# Designing a nanobody against YciH

The target is the stress response translation initiation inhibitor YciH from Planctomycetota.

Target sequence: MGNDDWRKLLCPKCHQLKKTCSCKSEPAAPNKSSVVRVGRETKGRRGKGVTIVSDLPLNEGGLAELATTLKSRLGTGGTVKDGRIEIQGDHRDRIVQELEGLGYRVKRAGG

Starting nanobody, numbered sequentially: EVQLVESGGGVVQPGGSLRLSCVASRISVSIYAIAWYRQTPGNQRDWLATIYVNDVTRYADSVKGRFTVSRDNAKNTVYLQMNSLRPEDTALYYCRDRMYGYWGQGTLVTVSS

Predicted complex (target, then binder):
Amino acid sequence: MGNDDWRKLLCPKCHQLKKTCSCKSEPAAPNKSSVVRVGRETKGRRGKGVTIVSDLPLNEGGLAELATTLKSRLGTGGTVKDGRIEIQGDHRDRIVQELEGLGYRVKRAGG
Amino acid sequence: EVQLVESGGGVVQPGGSLRLSCVASRISVSIYAIAWYRQTPGNQRDWLATIYVNDVTRYADSVKGRFTVSRDNAKNTVYLQMNSLRPEDTALYYCRDRMYGYWGQGTLVTVSS
């Protein structure tokens, strides 16, 4: 059923600000899964370097998919190399938040 | 583009059961957290349940013990099993991935005699 009335009412304000009040009703969940690591590399680089995500319990396809999602959400470049996701710039805080939202326990490098 | 499509809604009597499906495309349900919400006219969407990458589940108090979320990775589908339905469970039900946050059109559940 198309819910045109529901769509009109959905959101004067909460949808979608994401702006949404309903997004805020979700609890953060600590988890018992594998610990993933988020760090930063600046070796030989100017500026912000790259954010490195490692120890993800994903095969190559899963790593590629998650990397694509992170690049899209952050509006930046990145790649998968040697079982790690590399994201251009310093996005450690955002990436930790996103990974914790998926259910991972996250350890920061240098932290 | 990423899509989540809800189905399985319908009309059921109080005390009855329904199973809702959330079929994903362009993302793998196995690597994201997927949540269920519901909404009635004039109200915000209420969170109901989430399944996380480690298969841990969380439930809102209003549905705990009556609703169960599960995942079938081979079908790229997340389910919401709803038991002991009550008239106040009447709503438009949505699934949503936690990473992208897209909403679909929803599936309507009506609990009425």

All structures and binding effects described here come from computation rather than measurement.

## S28T

What follows from adding a methyl group to the binder's Ser28 in CDR1?

Prediction: The mutation is expected to enhance affinity and becomes the running best. Threonine keeps serine's backbone and side-chain hydrogen bonds to target Glu65. The pose shifts, and binder Met99 gains packing against the target's helical Leu66 and Leu70, while two contacts with its Ser25–Glu26 loop disappear. The added hydrophobic contact may explain the gain.

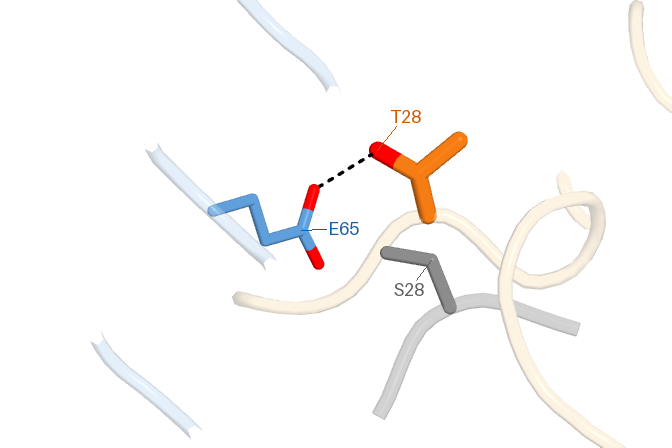
S28T beside target Glu65, with the old side chain gray, the new one orange and the target blue. The close-ups each come from a single predicted structure, whose polar contacts are dashed; the discussion ignores those that don't recur across predictions.

## R26Y + Y32F

How does CDR1 fare with tyrosine at 26 and phenylalanine at 32?

Prediction: This design ranks lower than the running best. Binder position 26 only grazes target Glu65 either way. Phe32 keeps the ring's packing but, lacking a hydroxyl, loses hydrogen bonds to target Glu65 and Thr69. The pose also shifts, pulling binder Met99 off both leucines. The missing hydroxyl is a plausible cause, though it is not tested alone.

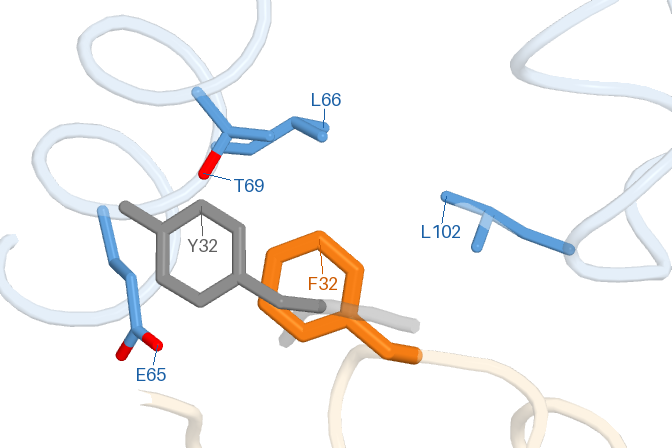
Y32F with target Glu65, Leu66, Thr69 and Leu102.

## Y32K + Y52G + N54T

What happens when two tyrosines and an asparagine are replaced across CDR1 and CDR2?

Prediction: A much weaker binder is expected, with no reliable pose. Binder Tyr32 had bonded to the target helix, Tyr52 had covered target Gly101–Gly103, and Asn54 had hydrogen-bonded to the Gly103 backbone. Glycine cannot replace a ring's packing, but any of the three mutations could be responsible.

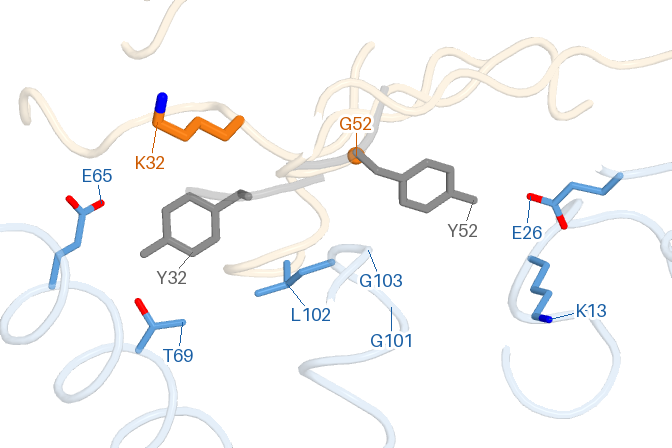
Y32K and Y52G laid onto the earlier pose, near target Glu65, Thr69 and Gly101–Gly103.

## T28V

Does it matter if binder Thr28 becomes the similarly shaped valine?

Prediction: The swap is predicted to be severely damaging, leaving the binding mode uncertain. Valine has a methyl in place of threonine's hydroxyl, so its side chain cannot hydrogen-bond to target Glu65. That bond appears to matter more than shape.

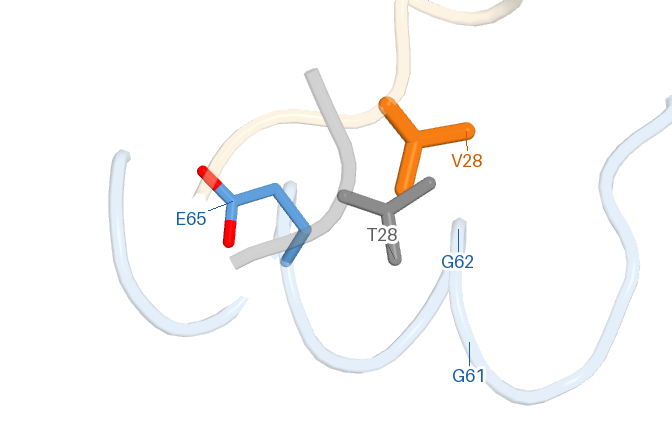
T28V near target Gly61, Gly62 and Glu65.

## T28D + Y52I

What about aspartate at binder position 28 with isoleucine at 52?

Prediction: The pair ranks far lower, and no dependable pose emerges. Aspartate would put a negative charge beside target Glu65, where threonine donated a hydrogen bond. Isoleucine removes the ring lying on target Gly101–Gly103. Their separate effects are unknown.

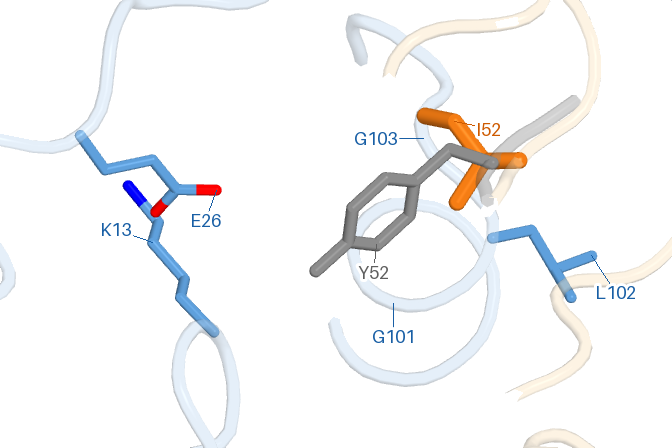
Y52I laid onto the earlier pose, near target Glu26 and Gly101–Gly103.

## V53S

How does serine compare with valine at position 53 in CDR2?

Prediction: Serine is expected to reduce affinity. It keeps the backbone-to-backbone hydrogen bond with target Leu102 and adds another bond to that backbone. However, of valine's packing on target Leu102, Gly103 and Tyr104, only the last survives, and binder Met99 leaves target Leu66 and Leu70. New hydrogen bonds here and elsewhere apparently fail to repay the lost packing.

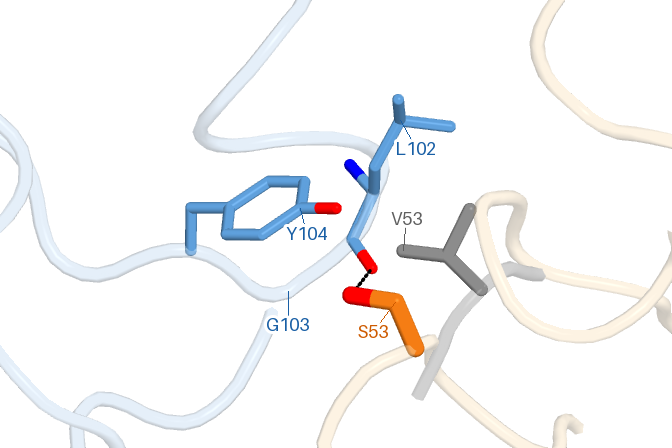
V53S with target Leu102, Gly103 and Tyr104.

## T28I + N54S + R58P

What results from isoleucine at 28 in CDR1, with serine at 54 and proline at 58 in CDR2?

Prediction: This design is expected to be a far weaker binder and has no convincing pose. The replaced residues all made polar contacts: Thr28 with target Glu65, Asn54 with the target Gly103 backbone, and Arg58 through a salt bridge to target Glu26. Given the valine result, losing the hydroxyl at 28 might be enough.

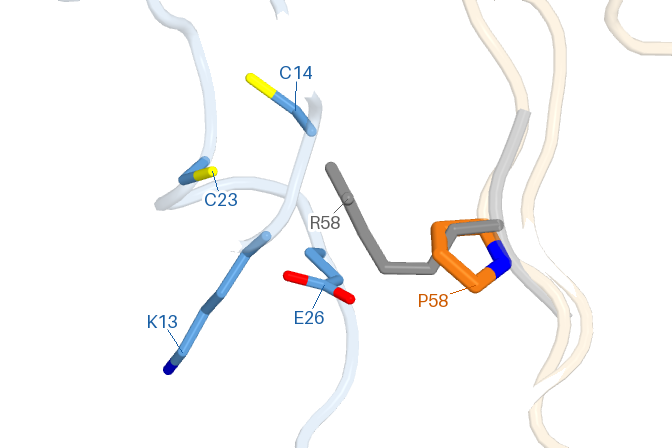
R58P laid onto the earlier pose, near target Lys13, Cys14, Cys23 and Glu26.

## T28P

What does proline alone do at binder position 28?

Prediction: It ranks far below the running best, without a trustworthy pose. Proline has neither a hydroxyl nor a backbone NH, so it probably forfeits both of threonine's hydrogen bonds to target Glu65. It may also distort CDR1.

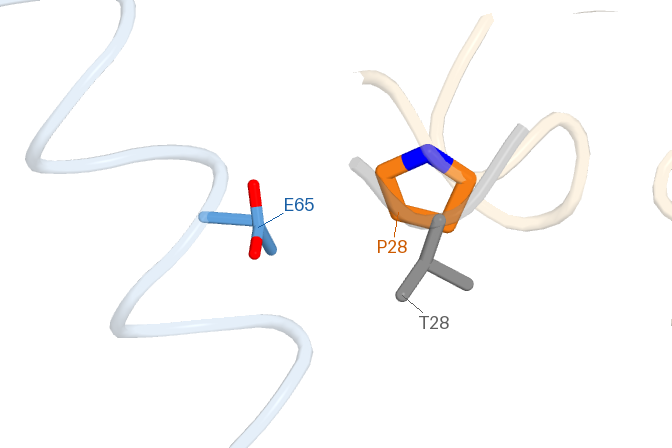
T28P beside target Glu65.

## Y32T + A33G + R98K

How do smaller side chains at two CDR1 positions and one CDR3 position fare?

Prediction: Together they are predicted to be highly damaging, and the pose is unresolved. Threonine is probably too short to reach target Glu65 and Thr69 as Tyr32 did, and glycine removes the methyl that rested on target Leu102. Lysine keeps Arg98's charge but may not reproduce its bond to the target Pro12 backbone. No single cause can be assigned.

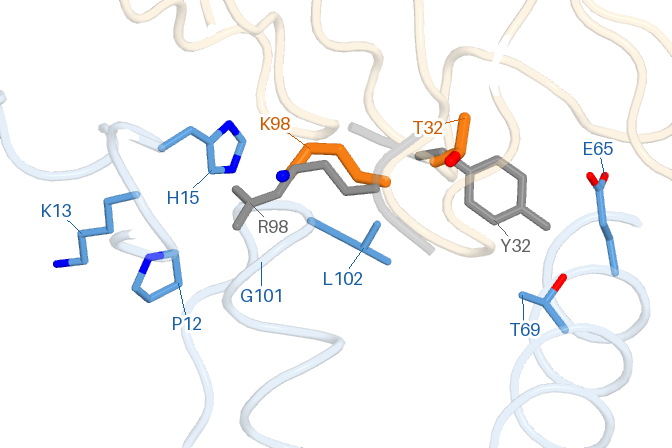
R98K and Y32T laid onto the earlier pose, near target Pro12, Glu65, Thr69 and Leu102.

## I31R + R96K + Y100N

What is the effect of arginine at 31 in CDR1, with lysine at 96 and asparagine at 100 in CDR3?

Prediction: The combination is expected to reduce affinity sharply, with no credible pose. Binder Ile31 had nestled against target Leu58, Glu65 and Leu66, a partly hydrophobic patch that may suit arginine poorly. Binder Tyr100's contacts with target Thr69 are also at stake, whereas Arg96 had no steady partner.

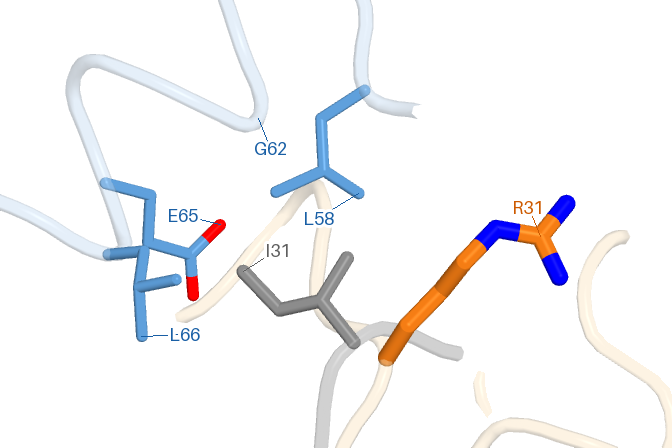
I31R laid onto the earlier pose, near target Leu58, Gly62, Glu65 and Leu66.

## Y32R + R58Q

What happens when CDR1 gains an arginine and CDR2 gives one up?

Prediction: A stronger binder is expected, and both mutations enter the running best. Arg32 gives up tyrosine's packing on target Leu102 but forms a salt bridge with target Glu65 and still hydrogen-bonds to Thr69. Gln58 trades a salt bridge with target Glu26 for packing on Pro27 and Pro30 and a bond to the Ala28 backbone. Either change could supply the gain.

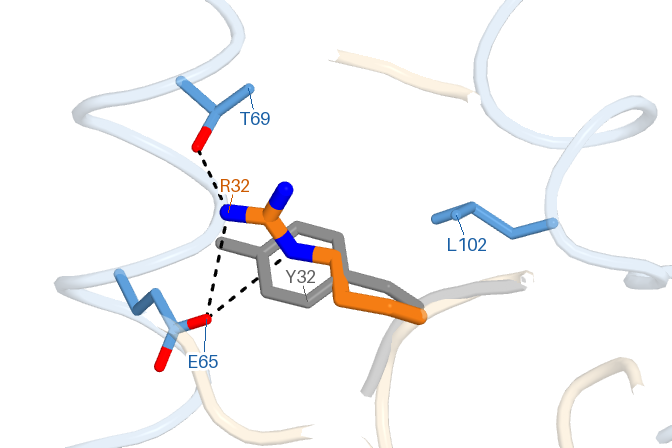
Y32R with target Glu65, Thr69 and Leu102, the old binder laid onto the new pose.

## Y52R + Y100S + G101S

How does arginine at 52 in CDR2 combine with two serines in CDR3?

Prediction: The set is predicted to be advantageous, and all three mutations carry forward. Arg52 retains most of tyrosine's packing while adding a salt bridge to target Glu26 and a bond to the target Gly101 backbone. Binder Ser100 gives up packing on target Thr69, and binder Ser101 has no steady contact. Binder Arg98 also no longer sits near target Lys13, perhaps easing repulsion. This design alone cannot apportion credit.

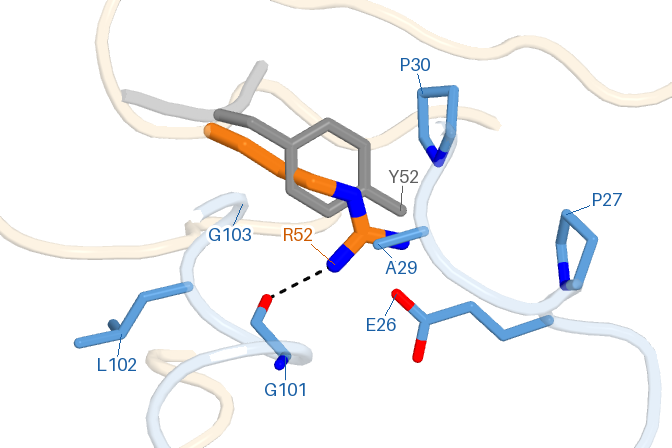
Y52R with target Glu26, Ala29, Pro30 and Gly101–Gly103.

## R32W + R52L + S100N

What if the binder carries tryptophan at 32, leucine at 52 and asparagine at 100?

Prediction: The design ranks lower than the running best. Trp32 packs more widely and hydrogen-bonds to target Glu65, but loses the salt bridge and the bond to Thr69. Leu52 keeps only the packing on target Leu102 and Gly103. Asn100, like serine, just brushes target Arg73. Extra packing at 32 seemingly cannot offset the combined losses.

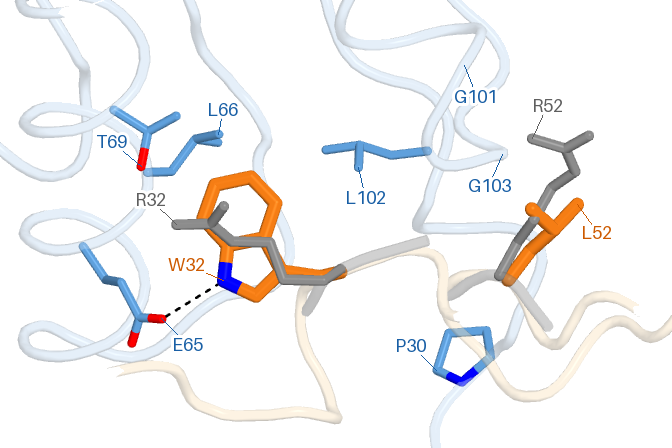
R52L and R32W with target Glu65, Leu66, Thr69, Leu102 and Gly103.

## R52N + R98K + S101D

How do asparagine at 52, lysine at 98 and aspartate at 101 affect the binder?

Prediction: They are expected to reduce affinity greatly, and no reliable pose is found. In the running best, binder Arg52 and Arg98 both form salt bridges with target Glu26. Altering both while adding a negative charge may undo that pairing, though the mutations cannot be separated.

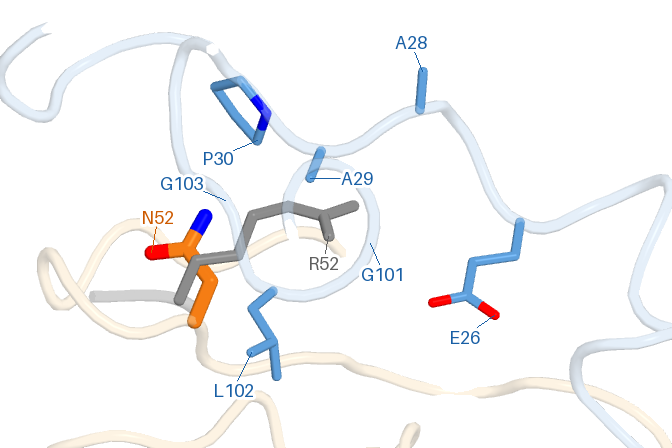
R52N near target Glu26, Ala29 and Gly101–Gly103.

## S100Y

What comes of restoring tyrosine at binder position 100?

Prediction: The reversion is expected to be a weaker binder, which suggests that serine contributed to the earlier gain. Tyrosine now only skims target Thr69 and Arg73. Elsewhere, binder Asn54 loses a bond to target Ser33 and Arg52 gains one to the target Pro27 backbone. These contacts do not clearly explain the drop.

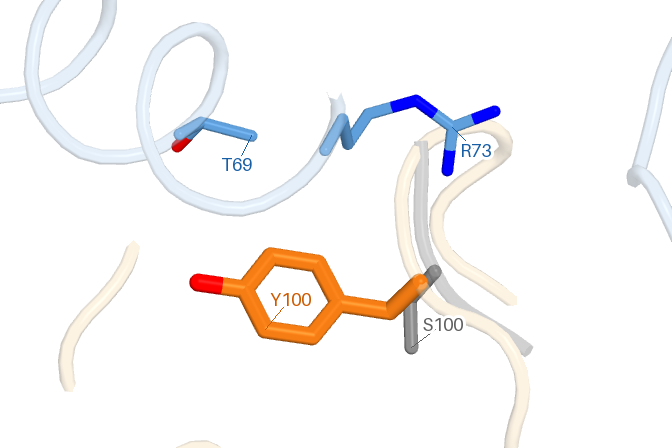
S100Y near target Thr69 and Arg73.

## R32N

How does asparagine compare with arginine at binder position 32?

Prediction: This mutation is predicted to be very damaging. The salt bridge to target Glu65 and the contacts with Thr69 vanish, leaving a faint touch on Leu102. Binder Asn54 and Met99 also lose one contact each. Since tyrosine and arginine both bond to Glu65 and Thr69, reach seems necessary as well as polarity.

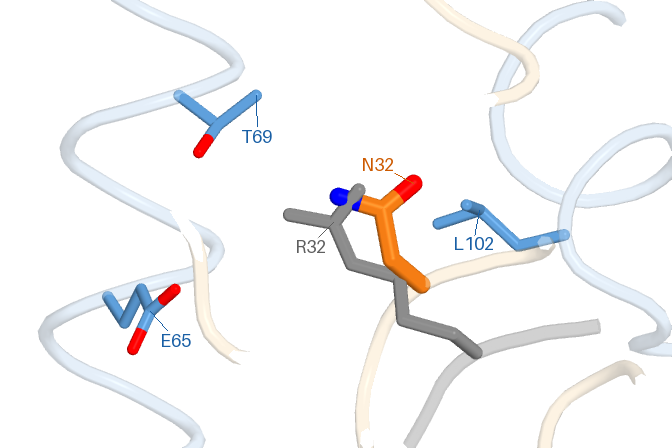
R32N with target Glu65, Thr69 and Leu102.

## R52Y

What comes of restoring tyrosine at binder position 52?

Prediction: Tyrosine is predicted to be tolerated, ranking about level, so the running best keeps arginine. The ring packs on target Ala29, Pro30 and Gly101–Gly103, apparently compensating for the lost salt bridge and hydrogen bond. Arg52 is therefore unlikely to explain the earlier gain by itself.

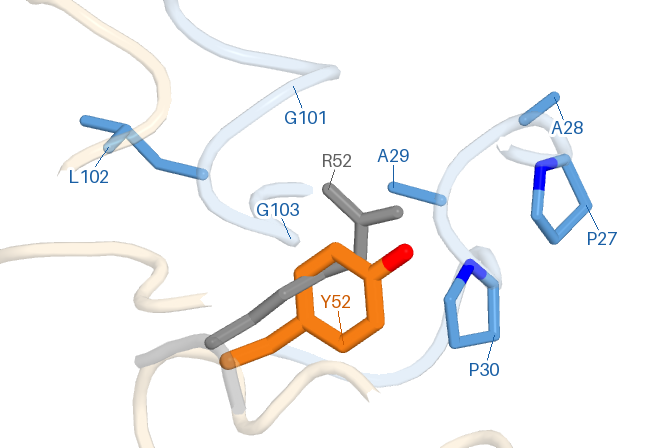
R52Y with target Ala29, Pro30 and Gly101–Gly103.

## Q58L + M99N

What happens with leucine at 58 in CDR2 and asparagine at 99 in CDR3?

Prediction: The pair ranks far lower and yields no dependable pose. Leucine cannot make glutamine's side-chain bond to the target Ala28 backbone. Asparagine is shorter and more polar than binder Met99, which lay across target Leu66, Thr69, Arg73 and Leu102. Either loss could be decisive.

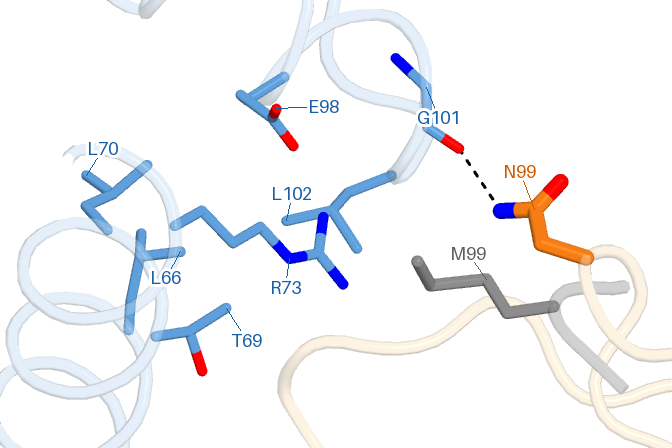
M99N near target Leu66, Thr69, Arg73 and Leu102.

## What YciH wants from a binder

The best design is S28T + Y32R + Y52R + R58Q + Y100S + G101S, which ranks far higher than the start and has a confidently predicted interface.

Final sequence: EVQLVESGGGVVQPGGSLRLSCVASRITVSIRAIAWYRQTPGNQRDWLATIRVNDVTQYADSVKGRFTVSRDNAKNTVYLQMNSLRPEDTALYYCRDRMSSYWGQGTLVTVSS

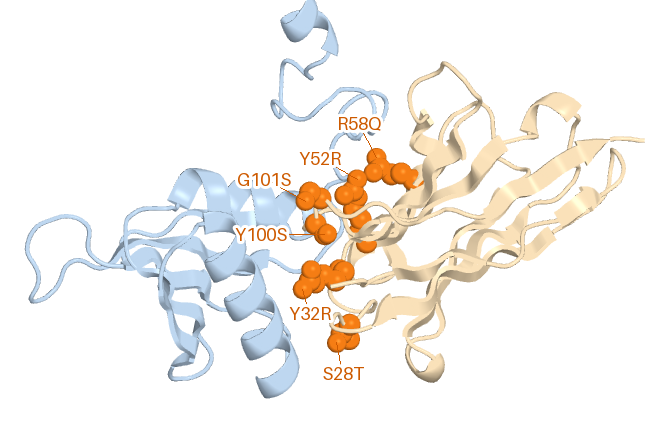
The final complex, with the target pale blue, the binder pale orange and side chains that differ from the start as orange spheres.

At the target helix bearing Glu65 and Thr69, the predictions favor a small hydroxyl side chain at binder position 28, preferably threonine, and a long hydrogen-bond donor at 32, with arginine in the best design. They also favor valine over serine at 53, against target Leu102–Tyr104. Binder Ile31 and Met99 supply further hydrophobic packing, although each is mutated only in combination.

Toward the target's Glu26–Pro30 loop, the predictions favor a large residue at binder position 52, either arginine or tyrosine. The best design also pairs Arg98 with target Glu26 and uses Gln58 to bond to the loop's backbone. At the peripheral binder position 100, serine is preferred to tyrosine.

The predictions argue most clearly against removing the hydroxyl at 28, shortening 32 to asparagine, or trading packing at 53 for an extra hydrogen bond.